Mutating an antibody Fv against a bacterial diphosphokinase

The target was bacterial 2-amino-4-hydroxy-6-hydroxymethyldihydropteridine diphosphokinase.

Target sequence: MRAVLSIGSNMEDRRALLQTVFDEFAAETVAASPVFATPPWGVTDQDEFLNAVLIVDVECTPLELLRRGQKLEEAAERVRVRHWGPRTLDVDIVQIDGVTSDDPELTLPHPYAHERAFVLVPWLAADEHARLNGTPVRELIAGLDEDEVAAVKEVG

Starting Fv, numbered sequentially along each chain: VH: QVQLQQSGAELVRPGTSVKMSCKAAGYNSIDHPRGWIKQRPGHGLEWIGDIFMFIGLINYNEKFKVKATLTADTSSVTAYMQLSSLTSEDSAIYYCTRRDEERKMYWGQGTLVTVSA VL: DIVMTQSPSSLAMSVGQKVTLSCKSSQSLLYKLRNNNKLAWYQQKPGQSPKMLVYFATERLSGVPDRFIGSGSGTDFTLTISSVQAEDLADYFCQQRLRRPKTFGAGTKLELK

The two are predicted to dock like this:
Amino acid sequence: MRAVLSIGSNMEDRRALLQTVFDEFAAETVAASPVFATPPWGVTDQDEFLNAVLIVDVECTPLELLRRGQKLEEAAERVRVRHWGPRTLDVDIVQIDGVTSDDPELTLPHPYAHERAFVLVPWLAADEHARLNGTPVRELIAGLDEDEVAAVKEVG
Amino acid sequence: QVQLQQSGAELVRPGTSVKMSCKAAGYNSIDHPRGWIKQRPGHGLEWIGDIFMFIGLINYNEKFKVKATLTADTSSVTAYMQLSSLTSEDSAIYYCTRRDEERKMYWGQGTLVTVSA
Amino acid sequence: DIVMTQSPSSLAMSVGQKVTLSCKSSQSLLYKLRNNNKLAWYQQKPGQSPKMLVYFATERLSGVPDRFIGSGSGTDFTLTISSVQAEDLADYFCQQRLRRPKTFGAGTKLELK
């Protein structure tokens, strides 16, 4: 099955944390975006988030894919310096081709991806023909605030 | 400091096309859209469209979708606008614009297009 | 399209007078996510490009004199010039930047009596 993963990290060695996800899916990755930096919401003194998108072809179930992502998130938590607050690594399933789910644990398509520049901009960089639930990602980005789009900057 | 340098004035005949340029100097890493604005005496300011040149997203005011074509060259950080099938209604000053991280709006010096028979 | 209505269309005034310019939008300009209004004010002197004075309805750009005061929210906005100087004689435009097309008001011409 083909899936779109959105990954993010805002704590610790953020590049190294994102790299654990790239490494896990290396053999299954169809396309990967560059790494992007985005400002934190509502907080001016926090470090920038790092975000990327992976498009993968996997031979597992949607729940097994979720568990693979959660395993990476749990490994990142075991090296976490702080014991409370936001997670150090997020691995979100944005979409699985041909799959919808209302399961609260695995809602597909992701209910908020359509309004998140830090998901949509990297996704477009990975796939110029990207569609979220049939809607061109280019059209979703065009509907966002221009400053939100501009704040998602490629860093490598 | 970002500066926008626009191409020079154009005197053109009806029914022809014109292509103008807008080059950014003073590089900055954020992909703010390059906007285009028409100004005629007595008609105020009209937003034509914008282009996010690095992500390749182009947006038009529906009023200008047939008249204007926006393109860009990312290597020279230059945006272009072509106006087609020119009429006297197209005689105007055309500005390009860009914001920076500090919310300042940069305006080019404008390109005067005069359509004359 | 969001329609921007400016009033008055022109205004004659003397140096030192307080001037209030109105800009109304057909829809709220509040960007709820960041809690700011996507409204800008521009000054244009004859033969020059427009210059931004105020962004987010109330935020004066660095280098803009303190006498320029942006206020309002939602659909009703004002630009106040607390004590007009001769150099303030210009056209003034508001622009909404919330949704494409990013429409302008028709402008207010400020003239010397």

All structures and binding effects described here were predicted by computation, not measured in a laboratory.

In the first step, engineering R100F into VL greatly loosened predicted binding. Arg100, in CDR-L3, had hydrogen-bonded to the backbone of the target's Ala142, which a phenylalanine side chain cannot do. That loss may have mattered, but the variant could not be placed reliably on the target, so its contacts were unknown.

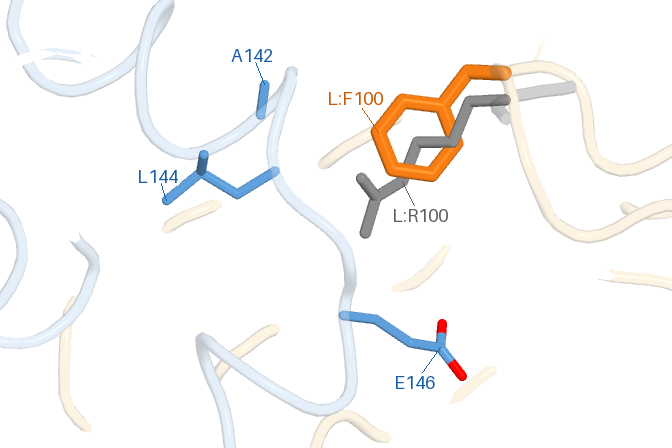
VL R100F beside target Ala142, Leu144 and Glu146, with the old side chain gray, the new one orange and target residues blue. Here and below, any dashes link polar atoms that lie close in one sampled model; the text follows the consensus of the predictions, so the two can differ.

VL Y31W, in CDR-L1, was likely very detrimental to binding relative to the starting design. Tyr31 had rested against target Asp145 and Glu148, hydrogen-bonding to the latter. No dependable model of the complex emerged; perhaps tryptophan's larger ring did not fit.

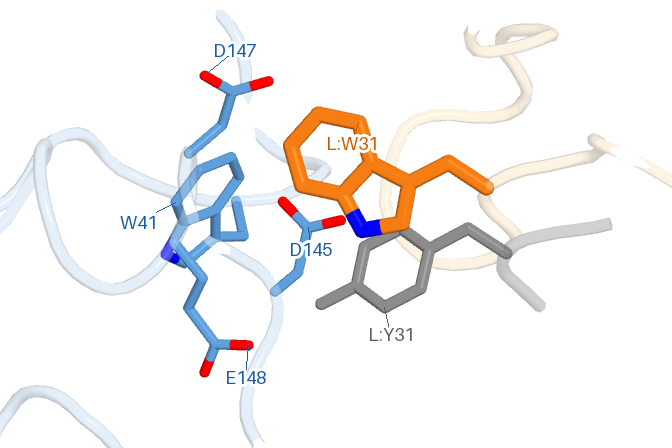
VL Y31W near target Asp145 and Glu148.

All told, the variant with VH D31S and E101D was predicted to bind more strongly, and both mutations were kept. In CDR-H1, Asp31 had only grazed target Ala150, whereas Ser31 hydrogen-bonded to its backbone and lay against both it and Lys153. In CDR-H3, Glu101 had lacked a lasting contact, but the shorter Asp101 formed a salt bridge with target Lys153. Either mutation, or both, could have supplied the gain.

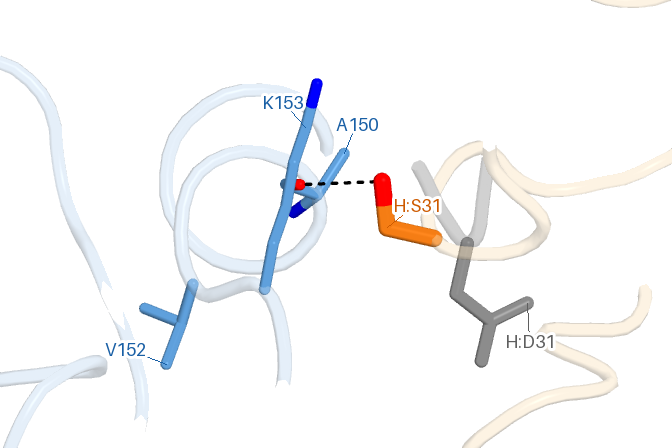
VH D31S near target Ala150, Val152 and Lys153.

Between the best design so far and a variant with VH P33L, I55R and D101N, the better predicted binder was the former, by far. Pro33 had lightly touched target Glu146, and Ile55 a largely hydrophobic patch including Val121, Leu124 and Ile141. Arginine would bring charge to that patch, while Asn101 gave up the charge that paired with Lys153. The variant's placement was too uncertain to separate these explanations.

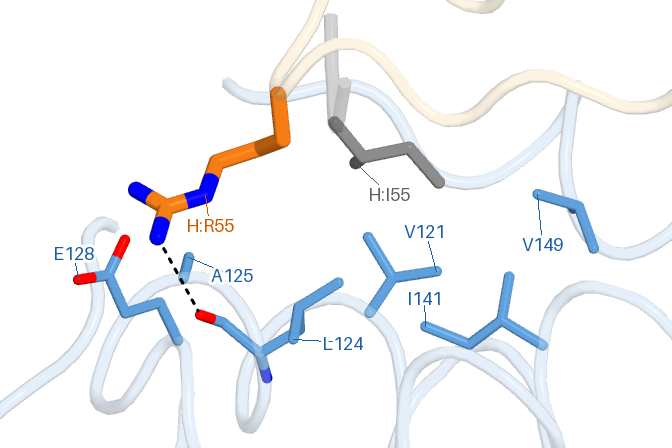
VH I55R near target Val121, Leu124 and Ile141.

I'd call the next mutation, VH S31I, a heavy loser for predicted binding. Isoleucine lacks the hydroxyl with which serine could bond to the target's Ala150 backbone, and it needs more room. No trustworthy complex was obtained, but this lone mutation suggested that the position favored something small and polar.

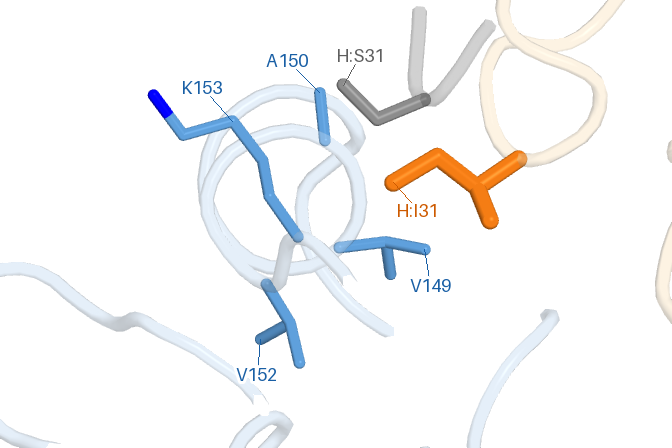
VH S31I near target Ala150 and Lys153.

Introduced into the best design so far, VH F54Q tightened predicted binding and was carried forward. Phe54, in CDR-H2, had leaned on target Phe36 and Glu154. Gln54 instead hydrogen-bonded to the backbone of Val152 and Glu154, apparently a better use of this spot, since an amide can both donate and accept hydrogen bonds. VH Ser29 also gained a hydrogen bond to target Lys153, and VH Ile55 settled against Ile141.

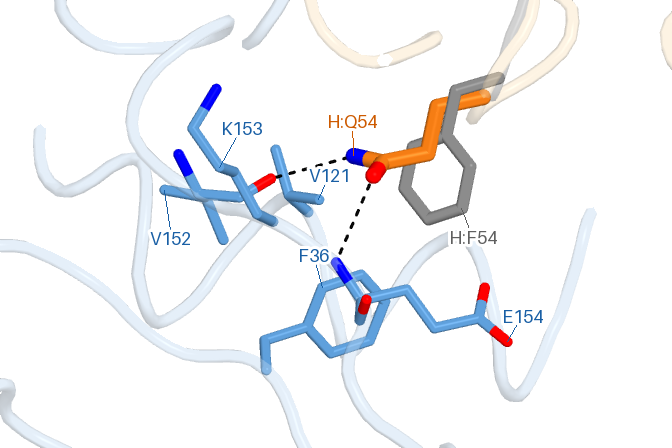
VH F54Q near target Phe36, Val152 and Glu154.

Together, VH S29W and VL Y31M were likely detrimental to binding. Trp29 lost the serine's hydrogen bond to target Lys153 and found no stable replacement. Met31 stayed against Asp145 but no longer engaged Glu148, and VH Gly56 lost its backbone hydrogen bond to target Arg138. The cost could not be assigned to either mutation alone.

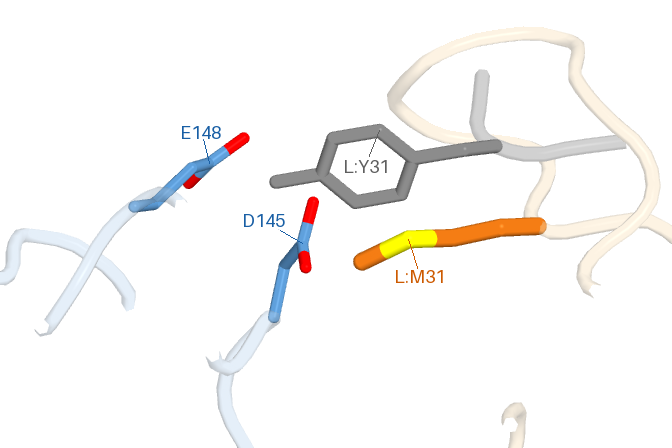
VL Y31M near target Asp145 and Glu148.

Overall, the VH R99K variant was predicted to bind about as well as the best design so far, and was not adopted. Lysine retained the salt bridges that this CDR-H3 arginine made with target Glu146 and Asp147, and also nestled against Glu146. The two positive side chains appeared interchangeable here.

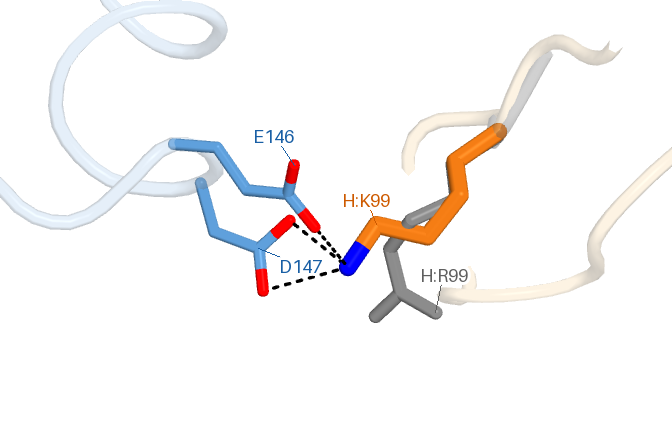
VH R99K near target Glu146 and Asp147.

Of the best design so far and the variant with VH S31V and H32Y, the variant was the weaker predicted binder. Tyr32 contacted target Ala150 as histidine had. Val31 touched Lys153 but lacked serine's hydrogen bonds to that residue and the Ala150 backbone. The VH Ser29 bond to Lys153 and the VH Ile55 contact with Ile141 also went. This fitted a preference for serine, although H32Y may have contributed.

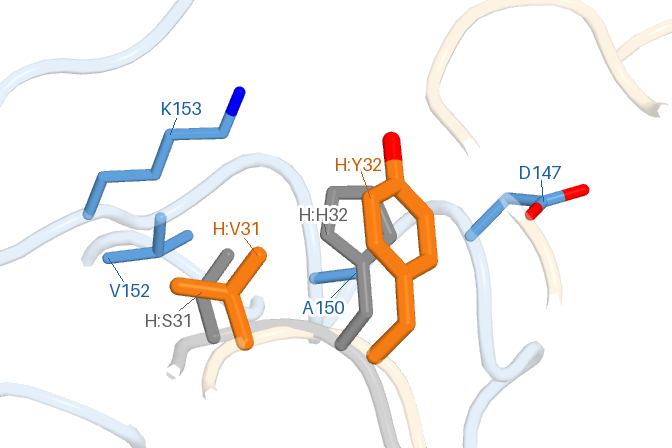
VH S31V and H32Y near target Ala150 and Lys153.

I'd judge VH Q54D, L57F and R99N, taken together, a major loss for predicted binding. Aspartate could not donate hydrogen bonds to the target backbone as Gln54 could. Phenylalanine added bulk where Leu57 had met Arg138, Ile141 and Ala142, and Asn99 removed a positive charge beside Glu146 and Asp147. Without a credible model of the complex, these remained only possible causes.

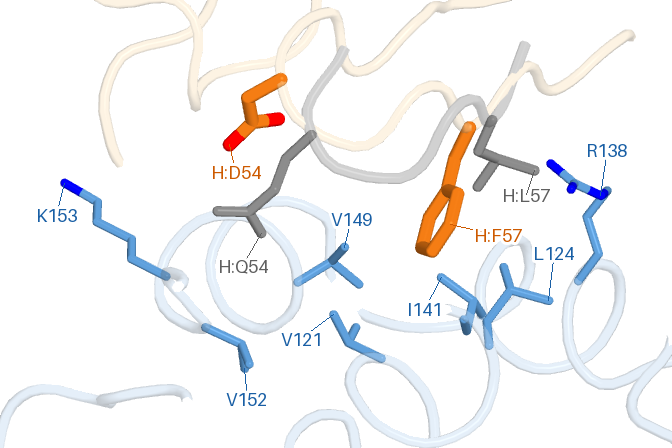
VH L57F and Q54D near target Arg138, Ile141 and Val152.

Built into the best design so far, VH Y27N and VL L33E roughly preserved predicted binding and were left behind. Asn27 lost tyrosine's faint contact with target Lys153, while Glu33 traded leucine's contact with Trp41 for a position near the like-charged Glu148. VH Ser29 and Ser31 also lost their hydrogen bonds to Lys153. The contacts did not explain why this cost so little.

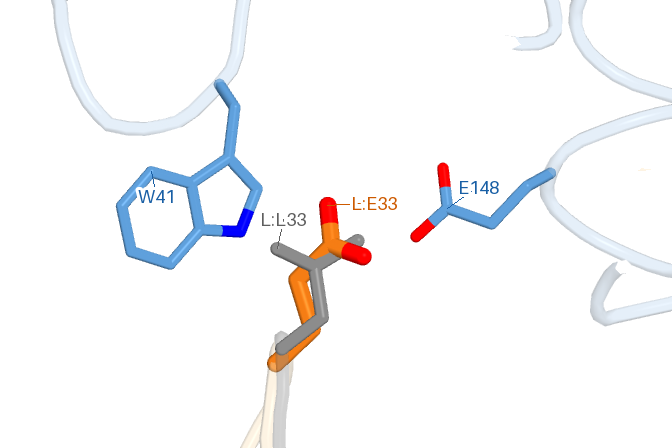
VL L33E near target Trp41 and Glu148.

The CDR-H2 combination of VH F52Y, G56N and L57V was likely beneficial for binding, and joined the best design so far. Tyr52 kept phenylalanine's contact with target Val149 but not Glu146, and Asn56 kept glycine's backbone hydrogen bond to Arg138. Val57 merely brushed Leu124 and Arg138, where leucine had made fuller contact with Arg138, Ile141 and Ala142. These contacts offered no clear reason for the gain, and no mutation could be singled out.

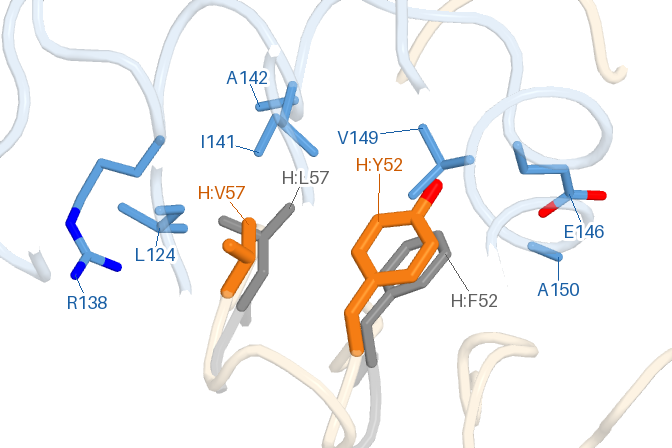
VH L57V and F52Y near target Arg138, Ile141 and Val149.

In sum, the variant with VH S31M and D101Q was predicted to bind more weakly. Met31 lay against target Ala150 and Lys153 without serine's hydrogen bonds, and neutral Gln101 lost the salt bridge to Lys153. VH Ser29 and Gln54 lost their hydrogen bonds too, suggesting that the polar contacts along this stretch of the target supported one another.

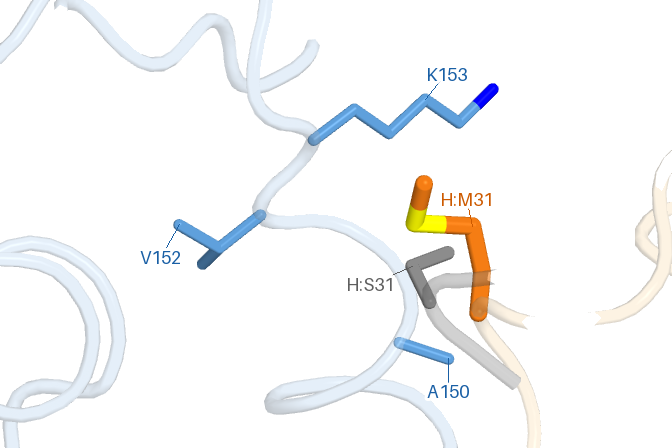
VH S31M near target Ala150, Val152 and Lys153.

Between the best design so far and the variant with VH R99L and VL L33F, neither was clearly the better predicted binder, so nothing changed. Leu99 gave up the salt bridges and only skimmed target Glu146 and Asp147. Phe33 exchanged leucine's slight contact with Glu148 for equally slight ones with Trp41 and Glu115. VL Lys102 moved against Glu146 as VH Pro33 left it. Other positive residues around this acidic patch may have made Arg99 dispensable.

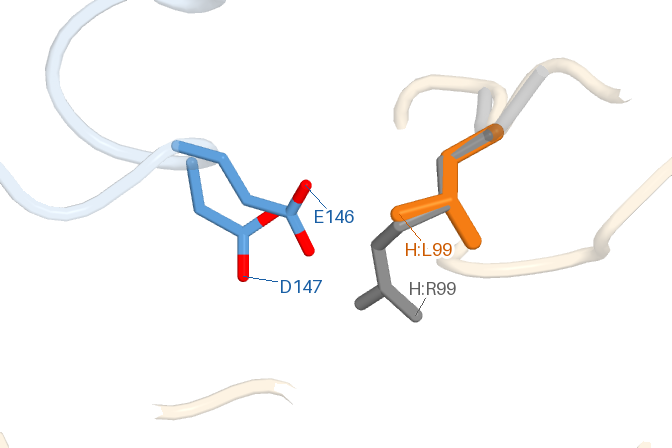
VH R99L near target Glu146 and Asp147.

I'd call VH R99K with R103K neutral for predicted binding, and the pair was not kept. Lys99 again preserved the salt bridges to target Glu146 and Asp147. Lys103 touched Asp147 but lost arginine's salt bridge to it, and VH Pro33 slipped off Glu146. Asp147 still had positive partners, which perhaps cushioned the loss.

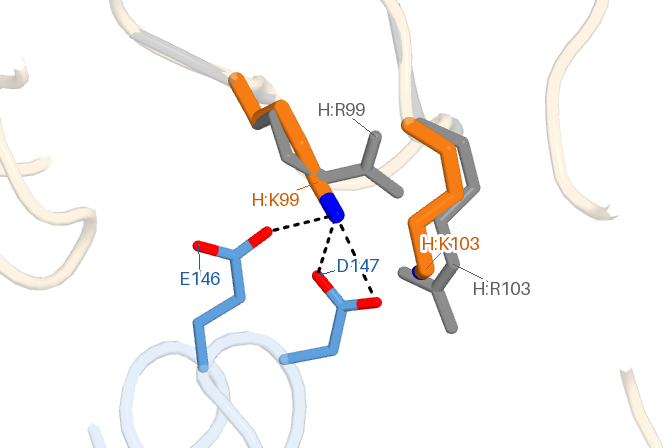
VH R99K and R103K near target Glu146 and Asp147.

Added to the best design so far, VL F56V left predicted binding essentially unchanged and was set aside. This CDR-L2 phenylalanine had scarcely reached target Asp147, and valine made no persistent contact. VL Lys38 lost its salt bridge to Asp147, but closer contacts from VH Arg99, VL Arg34 and Lys38 itself along the acidic patch may have compensated.

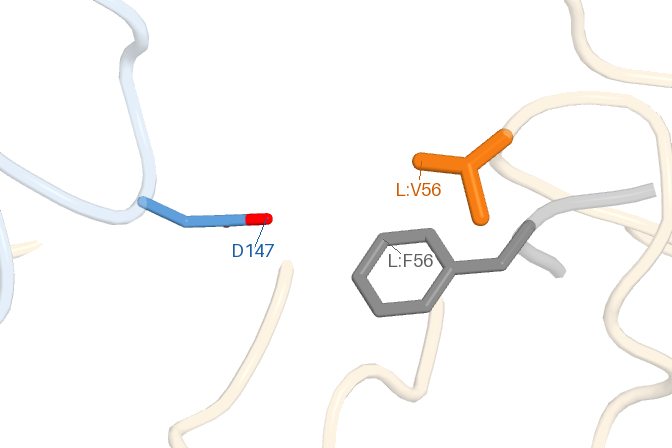
VL F56V near target Asp147.

VL Y31L was likely neutral for binding and was not retained. Leucine stayed against target Asp145 but lost tyrosine's contact and hydrogen bond with Glu148. VL Leu33 moved against Glu148, while VH Pro33 left Glu146. The hydrogen bond thus looked expendable, making bulk the more plausible explanation for tryptophan's earlier result.

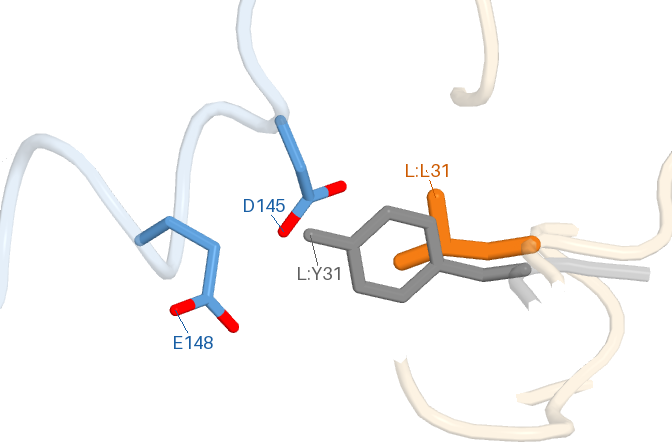
VL Y31L near target Asp145 and Glu148.

The best design overall came from the twelfth step and carried VH D31S, F52Y, F54Q, G56N, L57V and E101D. It was predicted to bind far better than the starting Fv, with a confidently modelled interface.

Final Fv: VH: QVQLQQSGAELVRPGTSVKMSCKAAGYNSISHPRGWIKQRPGHGLEWIGDIYMQINVINYNEKFKVKATLTADTSSVTAYMQLSSLTSEDSAIYYCTRRDDERKMYWGQGTLVTVSA VL: DIVMTQSPSSLAMSVGQKVTLSCKSSQSLLYKLRNNNKLAWYQQKPGQSPKMLVYFATERLSGVPDRFIGSGSGTDFTLTISSVQAEDLADYFCQQRLRRPKTFGAGTKLELK

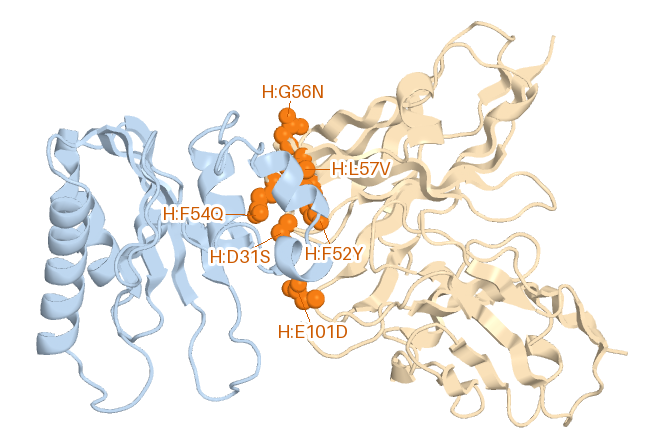
The whole final complex, with the target pale blue, the Fv pale orange and side chains that differ from the start shown as orange spheres.

Against this target, the predictions favored polar partners for the stretch from Ala150 to Glu154: a small serine at VH 31, glutamine at VH 54 for the backbone and, less certainly, aspartate at VH 101 for Lys153. Every variant with a hydrophobic residue at VH 31, or a neutral one at VH 101, fared worse, although only S31I was tested alone. The favored design also kept hydrophobic Ile55 of VH against target Val121, Leu124 and Ile141, an aromatic ring at VH 52 against Val149, and a backbone hydrogen bond from VH 56 to Arg138.

The target's acidic run from Asp145 to Glu148 was met by positive side chains at VH 99 and 103 and VL 34, 38, 97 and 102, though not every salt bridge seemed necessary. VH 99, VL 33 and VL 56 tolerated change. The predictions favored keeping VL Arg100 for the Ala142 backbone instead of phenylalanine, and using tyrosine or leucine at VL 31 while avoiding tryptophan.